Scientist: The target is an NlpC/P60 domain-containing protein, with the sequence MRPTILDFVGKTWAELPCWELVVAWYAAQGITLRPYTDYWMCGAPSDAGLAEWTPADEPREGDVLAMNLTGRAADHVGICLGGGKFLHSTEYAGVCVEQLERYRRRIMGIYRYTGGKA

The starting design is a 71-residue minibinder: MTIEESIKELKKLAKEEDDYDIINEKAKELIKKYMESNPESRKYLEVSYLEGEGPELLDNFISILEALLNQ

The predicted pose of the binder on its target:
Amino acid sequence: MRPTILDFVGKTWAELPCWELVVAWYAAQGITLRPYTDYWMCGAPSDAGLAEWTPADEPREGDVLAMNLTGRAADHVGICLGGGKFLHSTEYAGVCVEQLERYRRRIMGIYRYTGGKA
Amino acid sequence: MTIEESIKELKKLAKEEDDYDIINEKAKELIKKYMESNPESRKYLEVSYLEGEGPELLDNFISILEALLNQ
Repeated sequence: MRPTILDFVGKTWAELPCWELVVAWYAAQGITLRPYTDYWMCGAPSDAGLAEWTPADEPREGDVLAMNLTGRAADHVGICLGGGKFLHSTEYAGVCVEQLERYRRRIMGIYRYTGGKA
Repeated sequence: MTIEESIKELKKLAKEEDDYDIINEKAKELIKKYMESNPESRKYLEVSYLEGEGPELLDNFISILEALLNQ
């Protein structure tokens, strides 16, 4: 099943933090993702992360954005929607849709799920 | 106001105004009226309406309304 932003927008950060939003997006498609720390370390994939996620140059729907929102730590994630847009959960706005261009300097990498089927 | 007219007004606001504080104020006024006329939309819009800030807020509202139009 293909998720829509209407399944998620309007939820609070407390209900659905940033990685849990990505998990829910993939769960809607029948894919169970592991906890954040299994895949990601300091905004980059761990060894286990590289087994299931591959770096991408061009954003596609479903890609994970590794982000450094505050300039202090690369510990935030979002999910690409296509059309230059992405979905993420923030403490202030909850689950919301934003434009990649506004966050260009805060995006540390784009990663595409392969599930180990590279 | 129809959802199409609301989307058009939000996009017009993005083109005609340079001050993001003014953009956000006017966008929230429009979204408040939209939610009053369309109570079921609150579950998608209300958190951003109450808590949202910055230049990104208008884009979020437009994206949500476009998704509602297309459901």

Every structure here, and every gain, loss or lack of change, is a computed estimate rather than a measurement.

What happens in the first trial, with P55→E, N60→Y and A67→F in the binder's fourth helix?

Colleague: Predicted affinity decreases sharply, so the start remains the working design. Originally, N60 lies against the target's C96 and hydrogen-bonds to its V97 backbone, A67 meets its I5 and L6, and P55 grazes its R102. The variant has no reliable placement. Aromatic rings may crowd the sites at 60 and 67, and tyrosine lacks the amide suited to that backbone bond.

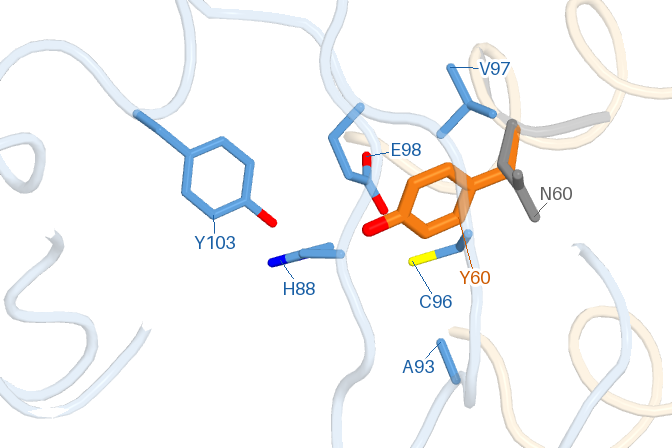
N60→Y overlaid on the earlier pose, with the old side chain gray, the new one orange, and target residues including C96 and V97 blue. Here and below, any dashes link polar atoms that lie close in one sampled model; a bond that most other predictions lack is treated as absent in the text.

Scientist: What about Y44→F and S48→V, in the third helix?

Colleague: That design is much less likely to bind, by the model. Y44 rests against the target's L6 and V9, while S48 only brushes its A93. The new contacts are too uncertain to describe. Phenylalanine keeps the ring, so the missing hydroxyl may matter, or the branched valine may fit poorly.

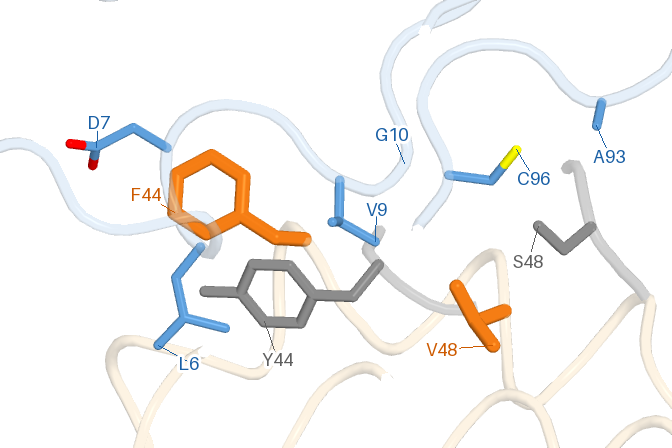
Y44→F and S48→V near the target's L6, V9 and A93.

Scientist: And Y44→I with S63→P?

Colleague: It is predicted to bind far more weakly, with no dependable pose. S63 hydrogen-bonds to the target's K85 and touches its V97. Proline lacks a backbone NH and probably distorts the fourth helix, while isoleucine removes the flat ring at 44.

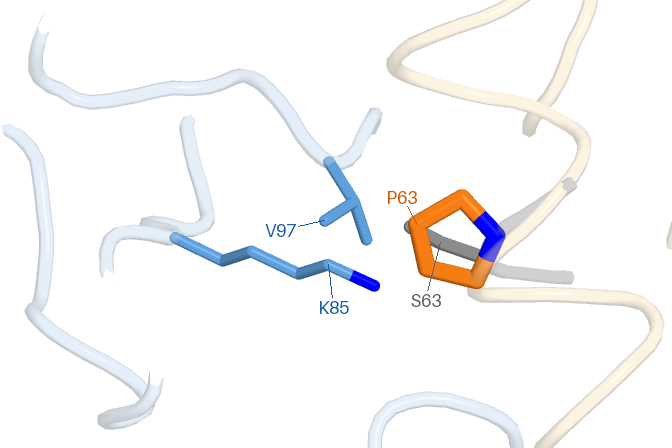
S63→P overlaid on the earlier pose, beside the target's K85 and V97.

Scientist: How do Y44→H, E56→Y and D59→H fare?

Colleague: They are expected to reduce affinity greatly. In the working design, E56 lies along the target's E98, R102 and Y103, and D59 touches its Q99 and forms a salt bridge with R102. The variant's position is unresolved. Removing both acids near that arginine could be costly, although 44 changes too.

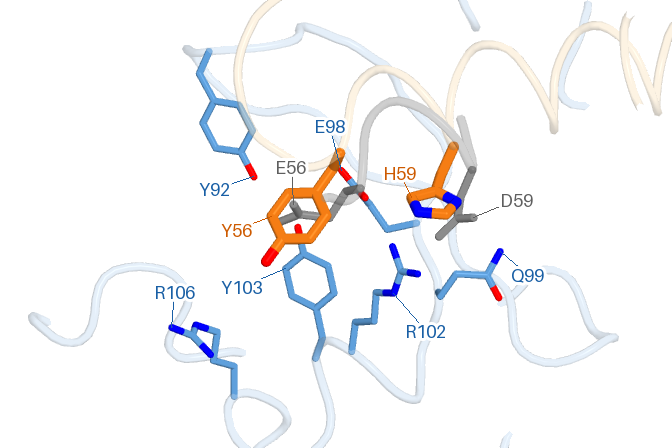
E56→Y and D59→H with the target's E98, Q99, R102 and Y103.

Scientist: What comes of Y44→N, E56→F and A67→V?

Colleague: Predicted affinity decreases, and the binder shifts. N44 leaves the target's L6 and V9 for its G10 and K11. F56 only skims the target's E98, and V67 keeps its I5 but trades L6 for L81 and K85.

The binder's K43 now meets the target's L6 and forms a salt bridge with its D7, while the binder's L45 reaches the target's V9. These gains apparently cannot offset D59 leaving the target's Q99, and N60 losing both the target's C96 and the backbone hydrogen bond.

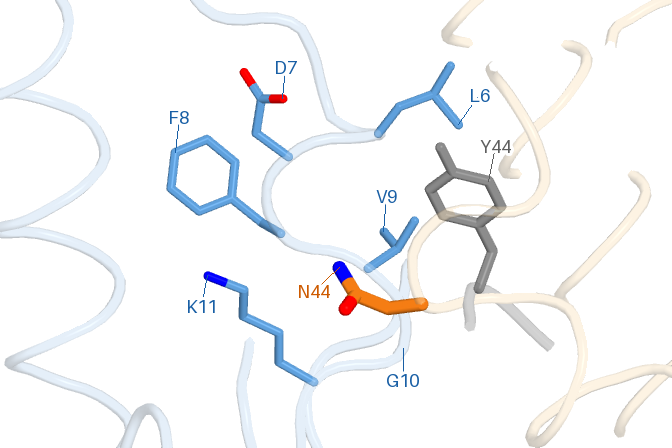
Y44→N with the target's L6, V9, G10 and K11.

Scientist: Suppose the edits are Y44→M, G52→N and L68→W?

Colleague: The model makes binding much less likely and settles on no clear arrangement. Y44 and L68 both touch the target's L6, and the loop residue G52 grazes its Y92. Flexible methionine and bulky tryptophan may spoil the fit around that leucine, and losing glycine could strain the loop.

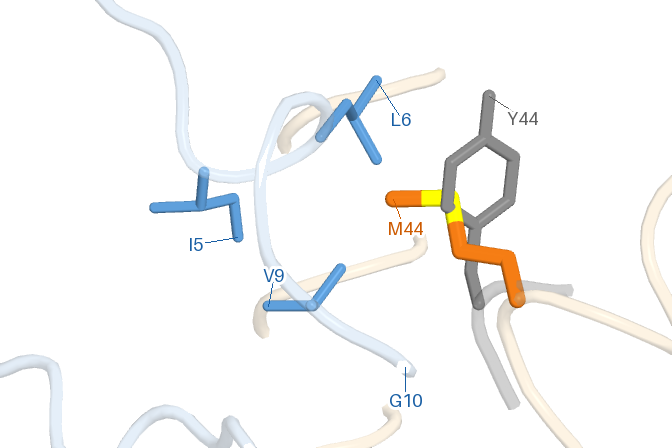
Y44→M overlaid on the earlier pose, near the target's L6 and V9.

Scientist: What about S48→A, E56→F and A67→V?

Colleague: Predicted affinity drops steeply, and no trustworthy pose emerges. Y44 is intact here, so changing it is not the only route to a loss. S48 has little contact to lose, which suggests trouble at 56, beside the target's charged E98 and R102, or at 67. The contacts don't explain why those same two edits fare less badly alongside N44.

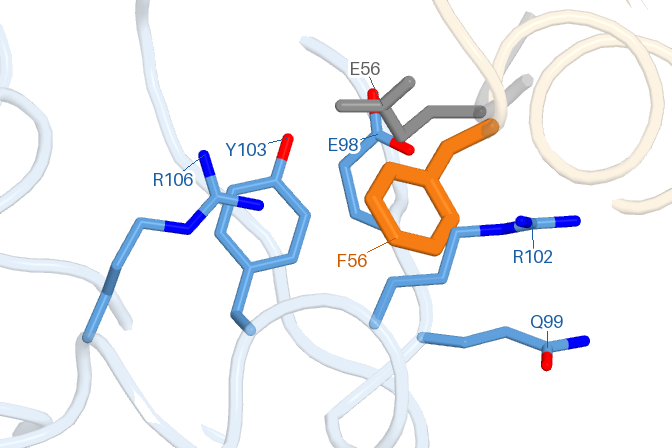
E56→F overlaid on the earlier pose, by the target's E98, R102 and Y103.

Scientist: And Y44→L, E56→Y and A67→D?

Colleague: This variant is predicted to bind much more weakly, and its placement is uncertain. Aspartate would bring a charge to where alanine meets the target's nonpolar I5 and L6, probably a poor match. The simultaneous changes at 44 and 56 prevent singling it out.

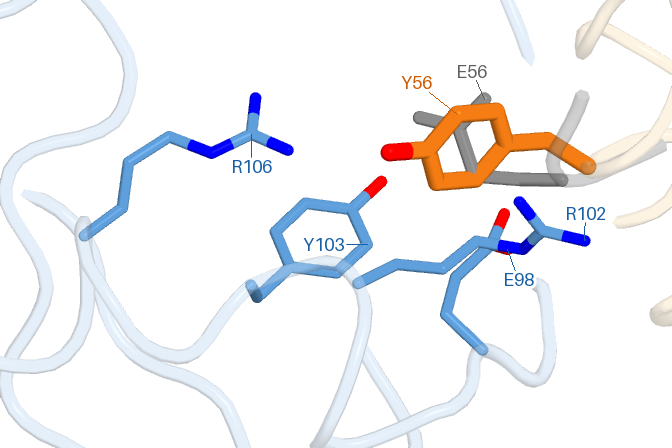
E56→Y overlaid on the earlier pose, alongside the target's E98, R102 and Y103.

Scientist: How does the design respond to K43→Q, E56→L and A67→V?

Colleague: A large reduction in affinity is expected, without a credible pose. K43 makes only glancing contact with the target's V9 and G10. Likelier causes are leucine's lack of a polar tip for the charged surroundings of 56, or valine's branching, which suits a helix less than alanine does.

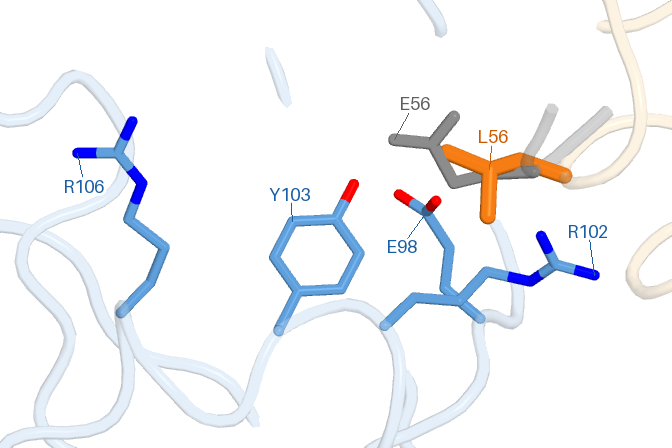
E56→L near the target's E98, R102 and Y103.

Scientist: What if E56→L comes with L68→F and Q71→H?

Colleague: Binding is far less likely, by the model, which cannot place this variant reliably. L68 and the terminal Q71 both lean on the target's L6, and rigid rings may fit there less easily. E56→L could also be responsible. The working design is still the start.

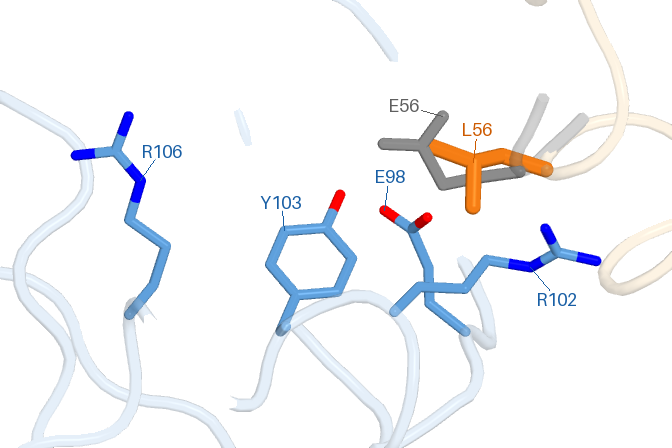
E56→L with the target's E98, R102, Y103 and R106.

Scientist: What do S6→A, I31→M and E51→M do?

Colleague: Predicted affinity increases, and all three enter the working design. E51, in the third helix, only brushes the target's Y92, whereas M51 settles against it. Methionine's flexible, nonpolar chain suits an aromatic ring, making this a plausible source of the gain. Binder positions 6 and 31, in the first and second helices, have no lasting target contact before or after, but could contribute through the fold.

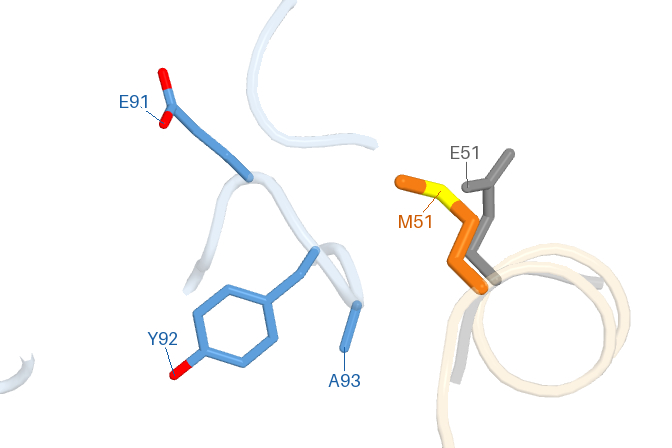
E51→M beside the target's E91, Y92 and A93.

Scientist: And N24→T with S63→A?

Colleague: The design is predicted to bind more tightly, so both edits carry forward. A63 still touches the target's V97, but serine's hydrogen bond to the target's K85 disappears, as does the salt bridge from the binder's E66 to that lysine. Exposed polar contacts compete with water and may be worth little, whereas alanine favors a helix and suits a valine neighbor. Position 24, in the second helix, has no regular target contact either way, though its contribution cannot be separated.

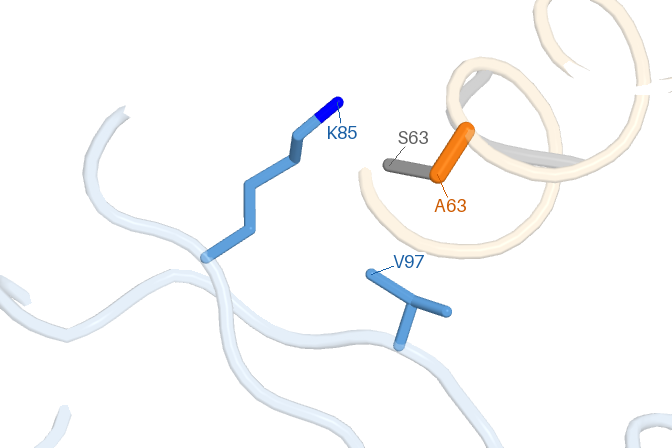
S63→A with the target's K85 and V97.

Scientist: What follows from K43→R, D59→N and A63→N?

Colleague: They are expected to reduce affinity substantially. R43 skims the target's V9 and G10 just as lysine does, and N63 keeps the target's V97 while adding its K85. N59 still touches the target's Q99 but, being neutral, loses the salt bridge to its R102. The binder's P55 and E56 lose that arginine too, suggesting that D59's charge helps hold this end of the helix in place.

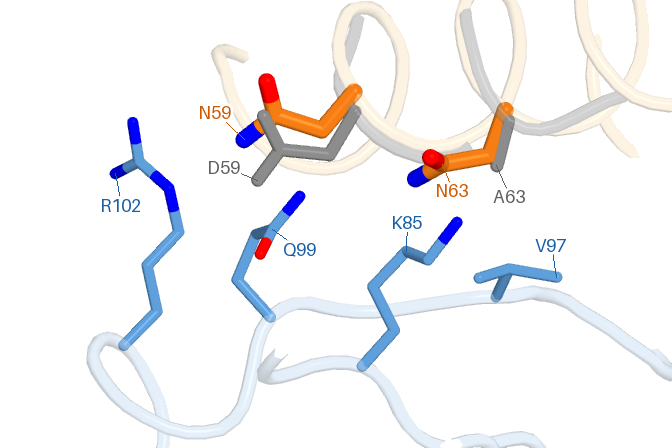
D59→N and A63→N with the target's K85, V97, Q99 and R102.

Scientist: How about Y44→N, P55→M and A63→D?

Colleague: Predicted affinity falls a long way, leaving no well-defined pose. In the working design, P55 sits against the target's R102 near the start of the fourth helix, where proline is well tolerated. Methionine may loosen that spot, while polar groups at 44 and 63 probably suit the target's L6, V9 and V97 poorly.

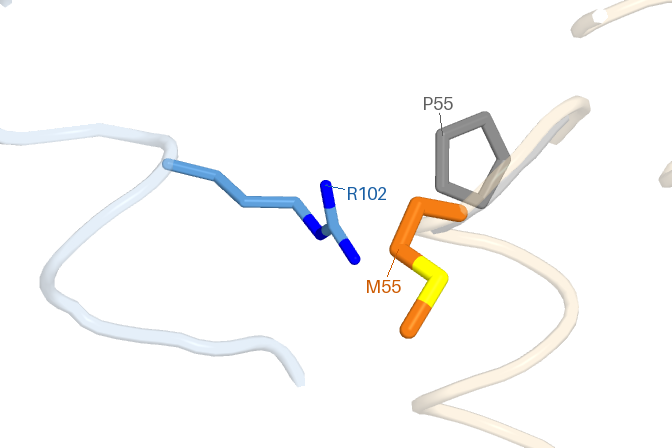
P55→M overlaid on the earlier pose, next to the target's R102.

Scientist: What is the effect of I3→A, E56→Q and L58→V?

Colleague: This design is more likely to bind, by the model, and becomes the working design. E56 touches the target's E98 and R102, whereas Q56 keeps only E98. Glutamine may remove repulsion between the two glutamates while preserving the shape and polarity that leucine and the aromatics change. Neither binder position 3 nor 58 holds a target contact before or after, so any effect of theirs is presumably indirect.

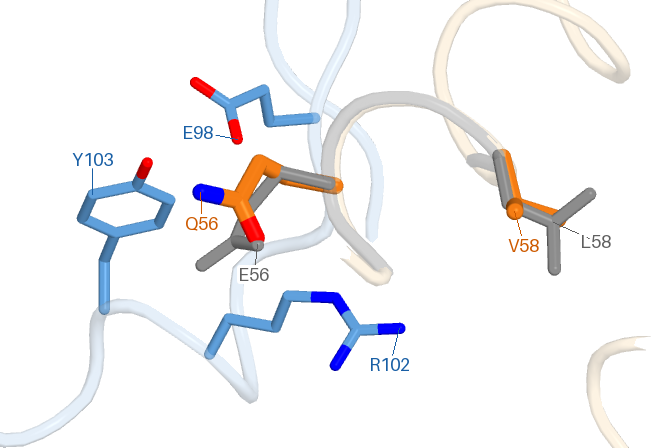
E56→Q and L58→V, with the target's E98, R102 and Y103.

Scientist: What about Y44→K and A63→E?

Colleague: Much weaker binding is predicted, and the contacts cannot be assigned. Both edits introduce charges where the working design meets nonpolar target residues: L6 and V9 for position 44, and V97 for 63. Stripping water from those charges is probably costly, even with the target's K85 near the glutamate.

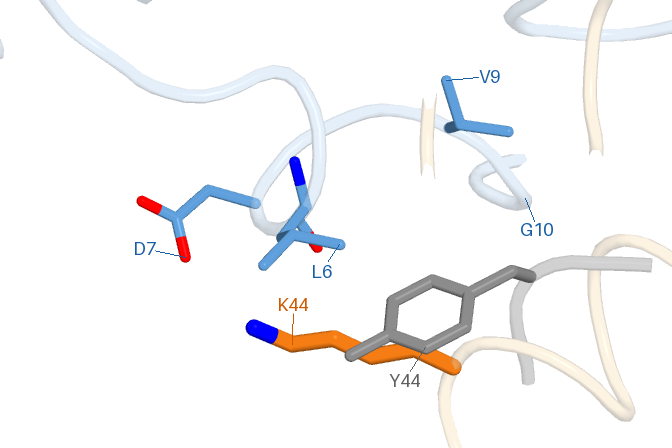
Y44→K by the target's L6, D7, V9 and G10.

Scientist: And M51→Y, Q56→F and A67→T?

Colleague: Predicted affinity decreases greatly. Y51 only grazes the target's Y92, losing methionine's closer fit. T67 retains the target's I5 and L6, F56 extends beyond its E98 to R102 and Y103, and D59 adds close contact with R102. Broader contact need not help: the ring at 56 may shield charged groups from water without satisfying them, though the other edits could matter as much.

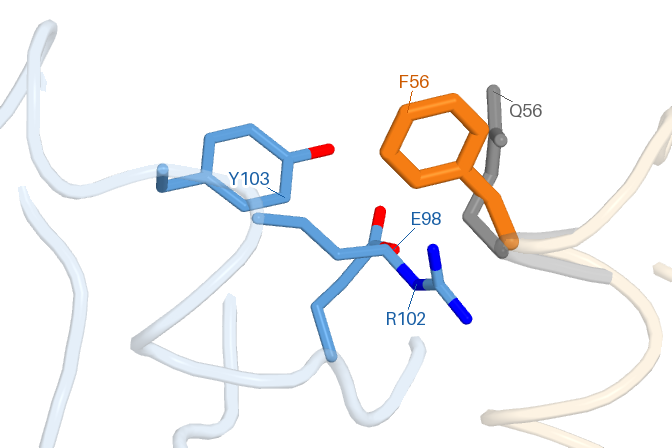
Q56→F against the target's E98, R102 and Y103.

Scientist: What happens with Y44→R and A63→F?

Colleague: The pair is expected to reduce affinity severely, and no convincing arrangement appears. Arginine would bring a charge to tyrosine's place by the target's L6 and V9. Phenylalanine is nonpolar like the target's V97, but may be too large for the space alanine fills. Neither edit is kept.

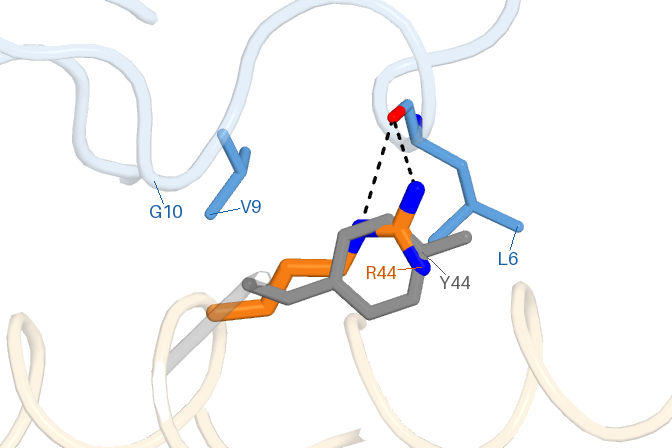
Y44→R near the target's L6, V9 and G10.

Scientist: Which design is best overall?

Colleague: The one carrying I3→A, S6→A, N24→T, I31→M, E51→M, E56→Q, L58→V and S63→A. It is predicted to bind far more tightly than the start, with a confidently modelled interface. Its sequence is MTAEEAIKELKKLAKEEDDYDIITEKAKELMKKYMESNPESRKYLEVSYLMGEGPQLVDNFIAILEALLNQ

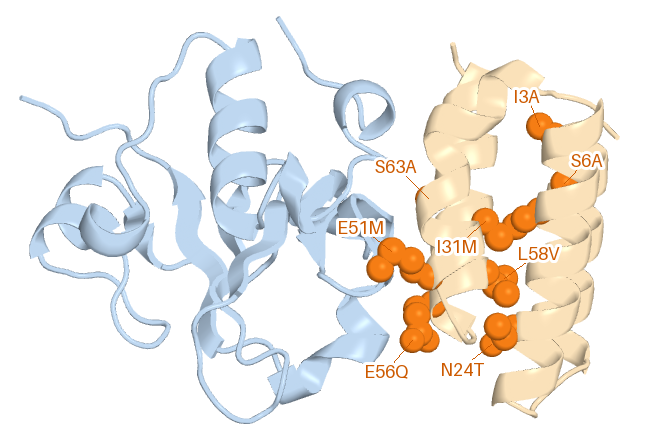
The whole final complex, with the target pale blue, the binder pale orange, and side chains that differ from the start as orange spheres.

Scientist: So what does this target want from a binder?

Colleague: The predictions favor covering the target's nonpolar I5, L6 and V9 with the binder's Y44, I64, A67 and L68, joined by Q71. Every variant replacing Y44 or A67 fares worse, though always with other edits present.

Along the target's strand, they favor the binder's N60, whose amide suits the V97 backbone, and a small residue at 63, preferably alanine. Further along, they favor an acid at 59 for the target's R102, with P55 beside it, neutral, polar glutamine at 56 for the target's E98, and flexible methionine at 51 for its Y92. Polar contacts with the target's K85 appear dispensable.

They disfavor charges against the nonpolar patch, bulk or proline at 63, aromatics or leucine at 56, and losing the charge at 59. Because the edits come in groups, each preference remains an inference.